Mutating an antibody Fv against an SCP2 sterol-binding domain

The target is an SCP2 sterol-binding domain-containing protein from an Actinomycetes bacterium, possibly a single domain of the full protein.

Target sequence: MFVAESAREFFEELPGRIDPGRTRGTTASYRFDVDGAGSWRVELDNGDVRVSESESAAAADCVIQASEDTFMKIVRGEQNPATAYMLGKVKAKGDTGLALRLRDLFA

Starting antibody Fv, numbered sequentially along each chain: VH: EVKLVESGGGLVQPGGSLRLACATSGFTFSNSLMSWVRQPPGKALEWLGFIVILDGEVTTEYSASVKGRFTISRDNSQSSLYLQMNTLRAEDSATYYCAREDGELGPFLQYWGQGTLVTVSA VL: DIVMTQSPSSLAVSAGEKVTMNCKSSQSLYNSLFGMPFLAWYQQKPGQSPKLLIYWADRRASGVPDRFTGSGSGTDFALTISSVQAEDLAVYYCKQATIKSTFGGGTKLEIK

Modelled complex:
């Protein structure tokens, strides 16, 4: 199902891939700082999903940081995200408990 | 089907060296965290170390008991994992297992080989 | 290094009984990113390789019967078998899965 070749392509396709039923009950903002590619903001508002390109200083409830190579391997299922986090290749700031919601949403 | 098969065990003198191999199939080997674990006869399991490739870099970690004496390496073209053991001691006698994480569960060892026995004896 | 302490070292029970075995880590295994502890349980039957039984402290691996239940958080963890079967004869190991992993000393379960 996933065929994106870059982080930009992934985030451009993301609003169409997220099931609105899975976002009900969740109001949160995420920023993804993908080194070498850019930053993106994903806003969840009780069933509404908005994805936009973001400035790296923009505030969000949860900030996820990784290189583009690591990010793309994770979204392609080629890299275990817990292993990447354990090795320091994925970093999270803010309300990191929100990261669990991303697994459910991107499934 | 995921398969891991260890080989290279045997009898070796103290101070000697031995190289173990773990042949793998059924998954993309290059992206997997692979581990070595040993078990002396009648004793508990002991984690020895892991190897993983991430961001084009090989990352290894070792237990304190073997660091500096053992080296973990891999050959992705042969889908193989290796354990080079130098300066062997009697307490290194054990069954040696290779093990692999599953890509979705976390850094937990889902797949195990059947083990290869190393005996260090004068 | 994180020390993993298992208790008891061995126990013997009759088939059908409930057992609980314990595992304590010297440091918290909780992580806020995943909301789950870096802890697993492994089962090793006589003459066999270890088998992953429980991951993330309370998730059963594929094919593991629901009589096996993992629990705990932080530093104190338990494995419970609600109705022991003869095939559960094994040594059970907990293992923390941080960057320098360590196993506990094992709990040997006998059926008597």
């Amino acid at each position: 199902m996933f065929v994106a070749e870059s982080a930009r392509e992934f985030f451009e396709e993301l609003p169409g891939r997220i099931d609105p039923g899975r976002t009900r009950g969740t109001t949160a903002s995420y920023r993804f700082d993908v080194d070498g590619a850019g930053s993106w903001r994903v806003e969840l508002d009780n069933g509404d999903v908005r994805v936009s390109e973001s400035e790296s200083a923009a505030a969000a409830d949860c900030v996820i940081q990784a290189s583009e190579d690591t990010f793309m391997k994770i979204v392609r299922g080629e890299q275990n995200p817990a292993t990447a986090y354990m090795l320091g290749k994925v970093k999270a700031k803010g309300d990191t408990g929100l990261a669990l919601r991303l697994r459910d949403l991107f499934a | 089907e995921v398969k891991l098969v260890e080989s290279g065990g045997g009898l070796v003198q103290p101070g000697g060296s031995l190289r173990l191999a773990c042949a793998t199939s059924g998954f993309t080997f290059s992206n997997s965290l692979m581990s070595w674990v040993r078990q002396p006869p009648g004793k508990a399991l002991e984690w020895l170390g892991f190897i993983v490739i991430l961001d084009g870099e090989v990352t290894t970690e070792y237990s304190a008991s073997v660091k500096g004496r053992f080296t973990i390496s891999r050959d992705n073209s042969q889908s193989s994992l290796y354990l080079q053991m130098n300066t062997l001691r009697a307490e290194d006698s054990a069954t040696y297992y290779c093990a692999r994480e599953d890509g979705e569960l976390g850094p937990f060892l889902q797949y195990w080989g059947q083990g290869t026995l190393v005996t260090v004896s004068a | 290094d994180i020390v993993m302490t298992q208790s008891p070292s061995s126990l013997a029970v009759s088939a059908g009984e409930k057992v609980t075995m314990n595992c304590k880590s010297s440091q918290s295994l909780y992580n806020s990113l995943f909301g789950m502890p870096f802890l697993a349980w492994y089962q090793q039957k006589p003459g066999q390789s270890p088998k992953l039984l429980i991951y993330w402290a309370d998730r059963r691996a594929s094919g593991v019967p629901d009589r096996f239940t993992g629990s705990g958080s932080g530093t104190d963890f338990a494995l419970t078998i609600s109705s022991v079967q003869a095939e559960d004869l094994a040594v059970y190991y907990c293992k923390q899965a941080t960057i320098k992993s360590t196993f506990g000393g094992g709990t040997k379960l006998e059926i008597k």

All structures and outcomes here are predictions from computation, and none has been measured in an experiment.

The first candidate carries heavy Leu54Met, in CDR-H2. Relative to the parent, which is the starting antibody, the mutation leaves the predicted association with the target about the same. Leucine lies against target Gln79 and Lys89, both in loops. The longer, more flexible methionine keeps these contacts and also reaches target Ala84 and Leu87, while heavy Phe50 loses contact with target Met86. Extra reach brings no net benefit, and the parent is kept.

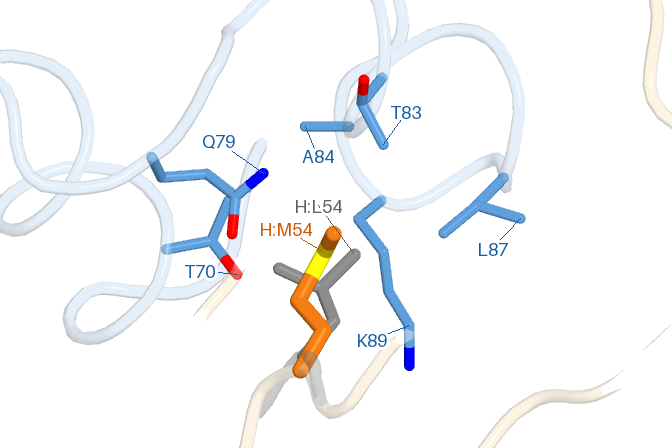
Heavy Leu54Met beside target Gln79, Ala84, Leu87 and Lys89, with the old side chain in gray, the new one in orange and the target's residues in blue. Only one of the repeated predictions is pictured each time, with dashes for its possible hydrogen bonds; the text follows the consensus of the predictions, so the two can differ.

For the heavy Gly103Gln candidate, in CDR-H3, the predicted verdict is an equivalent binder. Glycine only grazes target Asn80 and Pro81, whereas glutamine forms a hydrogen bond to the backbone of Asn80. Heavy Phe50 again lets go of target Met86. A new hydrogen bond often earns little, since both partners must give up bonds to water, and that may be the case here. Glycine stays.

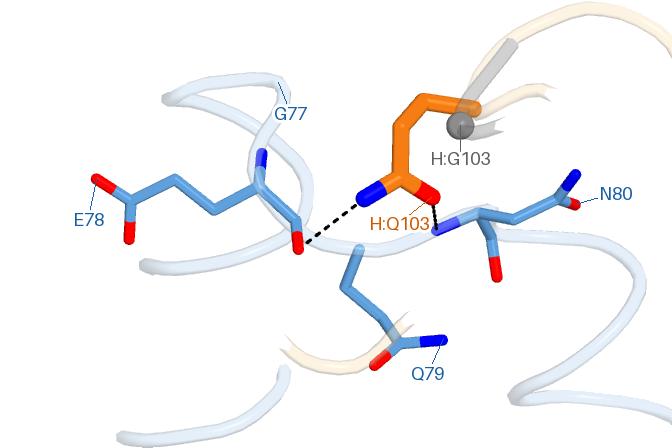
Heavy Gly103Gln with the target stretch from Gly77 to Asn80.

As for heavy Leu54Val, predicted binding is essentially unaffected. The shorter, branched valine still meets target Gln79 and Lys89 and adds target Leu87, and the contact between heavy Phe50 and target Met86 is absent once more. With leucine, methionine and valine faring alike, this site seems to accept nonpolar side chains of several shapes. The parent keeps its leucine.

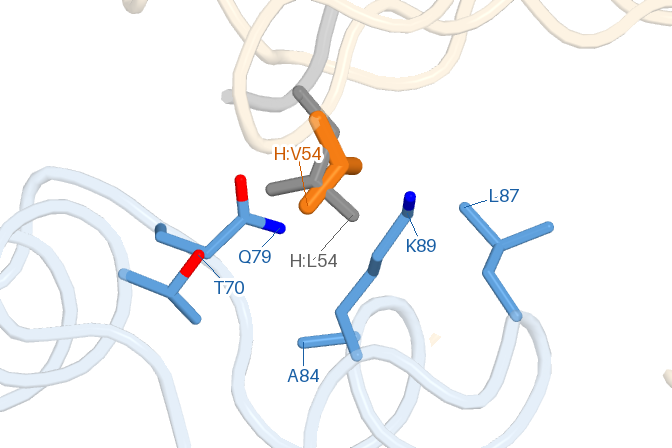
Heavy Leu54Val near target Gln79, Leu87 and Lys89.

Relative to the parent, heavy Glu101Leu in CDR-H3 greatly weakens the predicted association. The glutamate rests against target Asn80 and Thr83 and makes a hydrogen bond to Thr83, near the start of a helix. Leucine has comparable bulk, but its side chain cannot form hydrogen bonds. The candidate yields no reliable model of the complex, so its contacts are unknown, although the lost polar group is a plausible cause. It is discarded.

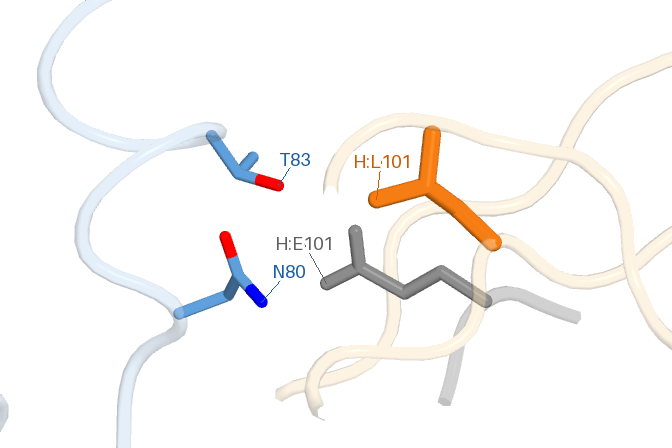
Heavy Glu101Leu with target Asn80 and Thr83.

Heavy Gly106Ser, also in CDR-H3, gives a candidate predicted to be an equivalent binder. Glycine bonds to target Asn80 through its backbone, and serine preserves that hydrogen bond. Elsewhere, heavy Leu105 gains contact with target Arg103 and light Met36 with target Leu100, while light Leu33 leaves target Ala99 and light Phe34 leaves target Tyr85. A small side chain apparently fits, with gains and losses that roughly cancel. The mutation is not adopted.

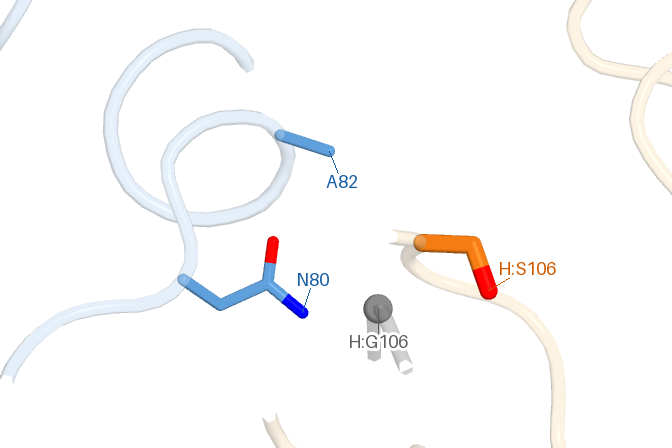
Heavy Gly106Ser next to target Asn80 and Ala82.

With light Leu33Phe, in CDR-L1, predicted binding hardly changes. Leucine sits on a largely hydrophobic patch made of target Tyr85, Ala92 and Ala99. The phenylalanine ring covers the same residues and extends to target Ile64, while heavy Phe50 loses target Met86. The patch evidently has room for a ring, but leucine may already supply most of what it rewards. The parent stands.

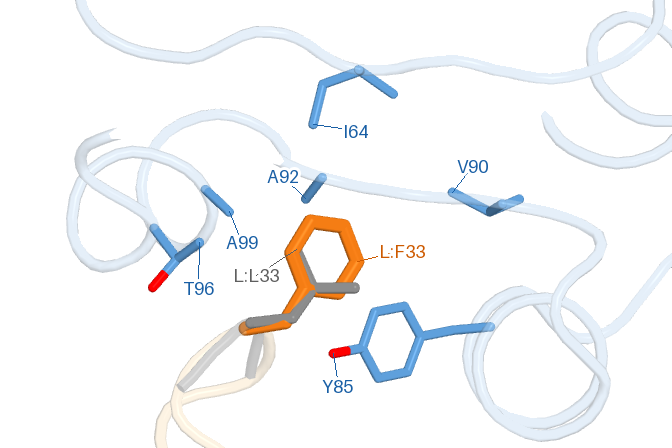
Light Leu33Phe among target Ile64, Tyr85, Ala92 and Ala99.

Compared with the parent, heavy Asp55Glu in CDR-H2 does not appreciably alter the predicted association. Aspartate makes hydrogen bonds to target Ser67 and Thr70 but lies close to the like charge of target Asp69. Glutamate, longer by one carbon, keeps the bonds, escapes that close approach and forms a salt bridge with target Lys89. The contact of heavy Phe50 with target Met86 drops out. The local chemistry looks more favorable, yet salt bridges exposed to water often contribute little, which could explain the flat result. Aspartate is retained.

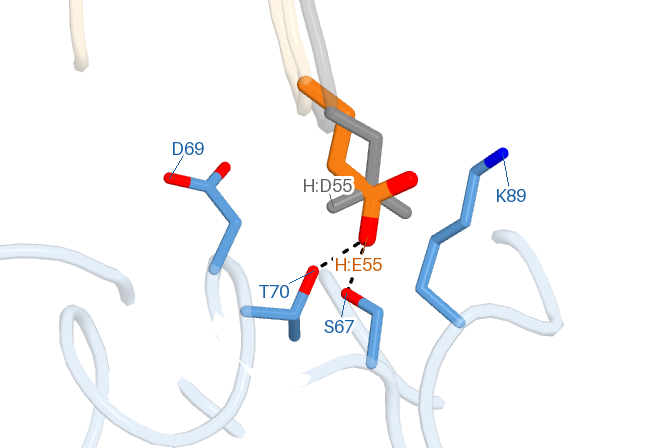
Heavy Asp55Glu with target Ser67, Asp69, Thr70 and Lys89.

The predicted verdict on heavy Gly106Arg is an impaired binder. No trustworthy pose emerges, so the fate of the backbone hydrogen bond to target Asn80 cannot be seen. Since serine is tolerated here, the position does not strictly need glycine. More likely, a long, charged side chain is hard to accommodate where the loop runs so close to the target. The candidate is set aside.

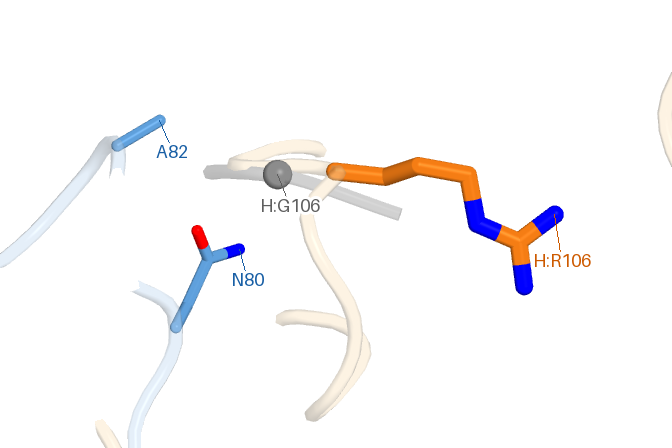
Heavy Gly106Arg near target Asn80 and Ala82.

In the case of heavy Glu101Ala, predicted binding suffers. Alanine removes the carboxylate that bonds to target Thr83, along with most of the side chain that lies against target Asn80 and Thr83, and the complex cannot be modelled with confidence. Both a small and a large nonpolar replacement do worse than glutamate, which suggests that its polar end matters. Leucine's larger penalty may reflect crowding as well. Glutamate stays.

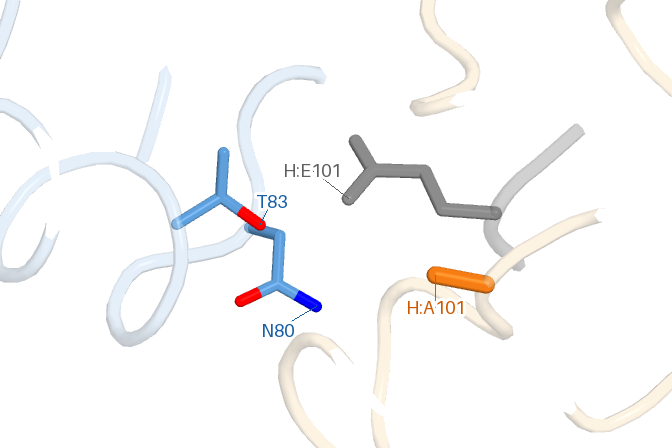
Heavy Glu101Ala with target Asn80 and Thr83.

Relative to the parent, light Ile99Val in CDR-L3 leaves the predicted association much as it was. Isoleucine lies against target Met86 and Leu87, hydrophobic neighbors on a helix. Valine, one carbon smaller, holds only Met86. Light Phe38 also comes to touch that methionine, while heavy Phe50 loses it and heavy Glu101 no longer rests on target Asn80. The new contact may help offset the losses, and the parent is unchanged.

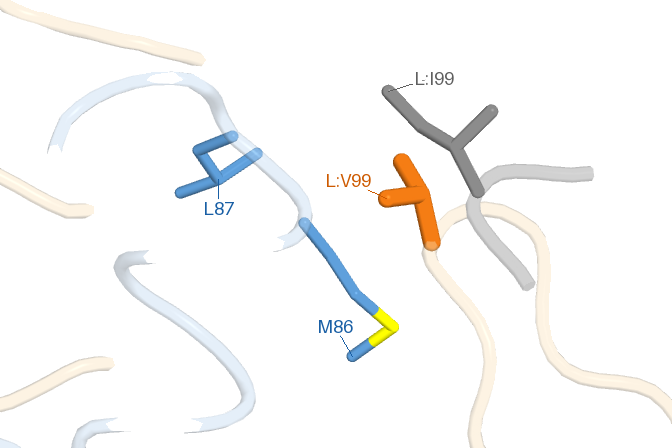
Light Ile99Val beside target Met86 and Leu87.

For light Ile99Leu, the predicted verdict is an improved binder. Leucine touches target Met86 and Leu87 just as isoleucine does, so its own contacts do not explain the gain. The differences appear in the heavy chain, where Asn31 gains hydrogen bonds to target Lys73 and Glu78, and Glu101 trades simple contact with target Asn80 for a hydrogen bond. Heavy Phe50 loses target Met86, and heavy Asp102 loses its backbone bond to target Asn80. Moving the side chain's branch one carbon outward may let the whole antibody settle a little differently. This candidate becomes the parent.

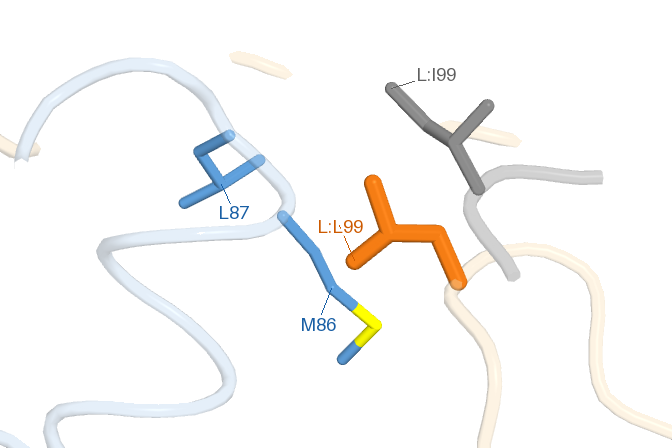
Light Ile99Leu beside target Met86 and Leu87.

With light Leu99Trp, made on the new parent, predicted binding suffers severely. Tryptophan still touches target Met86 and Leu87. Heavy Leu54 gains contact with target Leu87, and light Ser32 gains a backbone hydrogen bond to target Thr96. However, the recently acquired bonds from heavy Asn31 to target Glu78 and from heavy Glu101 to target Asn80 disappear, as does the contact of heavy Phe50 with target Leu87. The bulky indole probably forces a different seating, at a site where the smaller valine, isoleucine and leucine all fit. Leucine is kept.

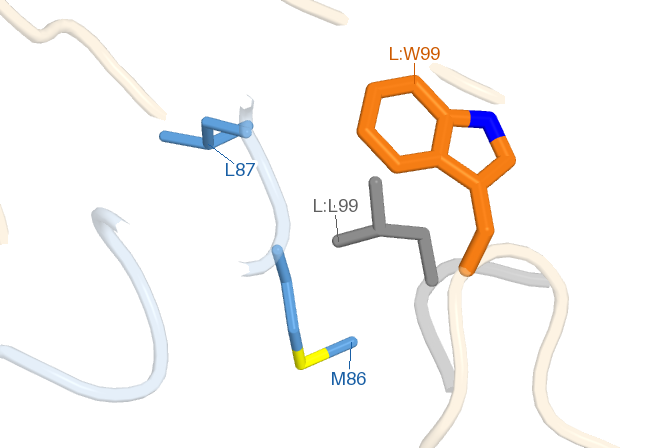
Light Leu99Trp with target Met86 and Leu87, the parent being overlaid on the candidate's pose.

Relative to the parent, heavy Gly106Thr weakens the predicted association. The backbone hydrogen bond to target Asn80 survives, and heavy Leu105 reaches target Arg103. Heavy Asn31, though, loses target Lys73 altogether and exchanges its hydrogen bond to target Glu78 for simple contact. Threonine's branched side chain may restrict the loop or nudge the pose. Together with the serine and arginine results on the earlier parent, this suggests room for only the smallest residues. Glycine remains.

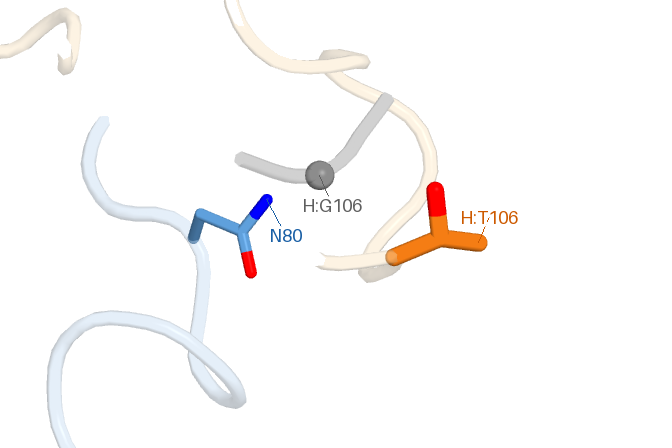
Heavy Gly106Thr next to target Asn80.

The heavy Glu104Arg candidate, in CDR-H3, is predicted to be an improved binder. Glutamate simply lies against target Gly77. Arginine keeps that contact and adds a hydrogen bond to the backbone of target Arg76, where a helix gives way to a loop. Arginine can donate a hydrogen bond to a backbone carbonyl, which a charged glutamate cannot, and this plausibly accounts for some of the gain. Elsewhere, the backbone of heavy Asp55 bonds to target Asp69, heavy Phe50 leaves target Leu87, and heavy Glu101 lies less closely against target Thr83 while keeping its hydrogen bond. The mutation is carried forward.

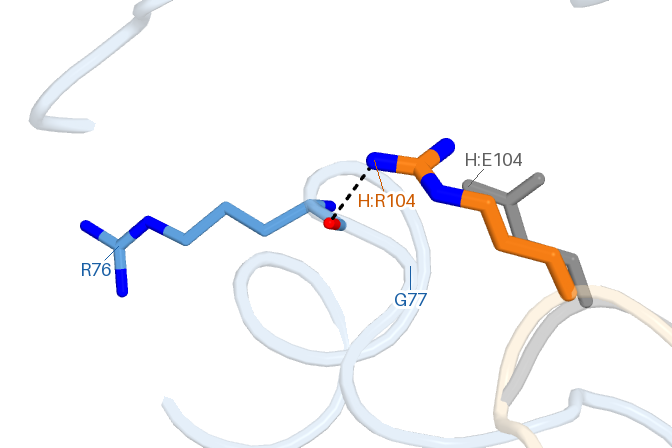
Heavy Glu104Arg with target Arg76 and Gly77.

The best design overall is light Ile99Leu/heavy Glu104Arg. It is predicted to bind far better than the starting antibody, although its modelled interface is only moderately certain.

Final sequences: VH: EVKLVESGGGLVQPGGSLRLACATSGFTFSNSLMSWVRQPPGKALEWLGFIVILDGEVTTEYSASVKGRFTISRDNSQSSLYLQMNTLRAEDSATYYCAREDGRLGPFLQYWGQGTLVTVSA VL: DIVMTQSPSSLAVSAGEKVTMNCKSSQSLYNSLFGMPFLAWYQQKPGQSPKLLIYWADRRASGVPDRFTGSGSGTDFALTISSVQAEDLAVYYCKQATLKSTFGGGTKLEIK

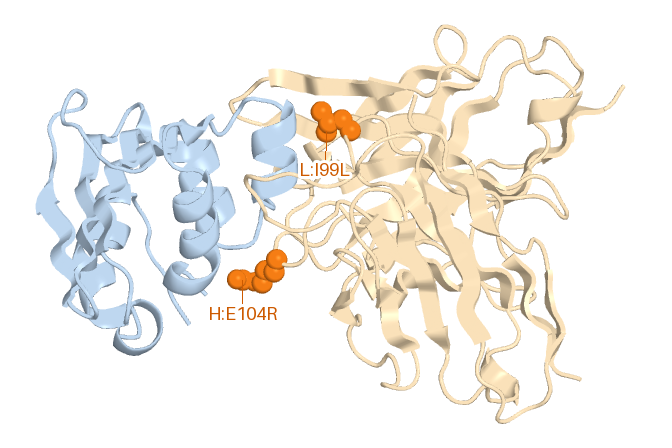
The whole final complex, with the target in pale blue, the antibody in pale orange and the side chains of light Leu99 and heavy Arg104 as orange spheres.

Against this target, the predictions favor a polar grip on the stretch from Arg76 to Thr83, with hydrophobic contacts alongside. The grip comes largely from CDR-H3: glutamate at heavy 101 bonds to target Asn80 and Thr83, arginine at heavy 104 reaches the backbone of target Arg76, and glycine at heavy 106 offers its backbone to target Asn80. Heavy Asn31 adds bonds to target Lys73 and Glu78, and either acidic residue at heavy 55 engages target Ser67 and Thr70.

On the hydrophobic side, target Met86 and Leu87 favor a medium aliphatic side chain at light 99, with leucine the best of those tried. Light 33 accepts leucine or phenylalanine over target Tyr85, Ala92 and Ala99, and heavy 54 accepts leucine, methionine or valine, so added contacts at these sites do not by themselves improve predicted binding. The predictions argue against nonpolar replacements at heavy 101, side chains larger than serine at heavy 106, and anything as bulky as tryptophan at light 99.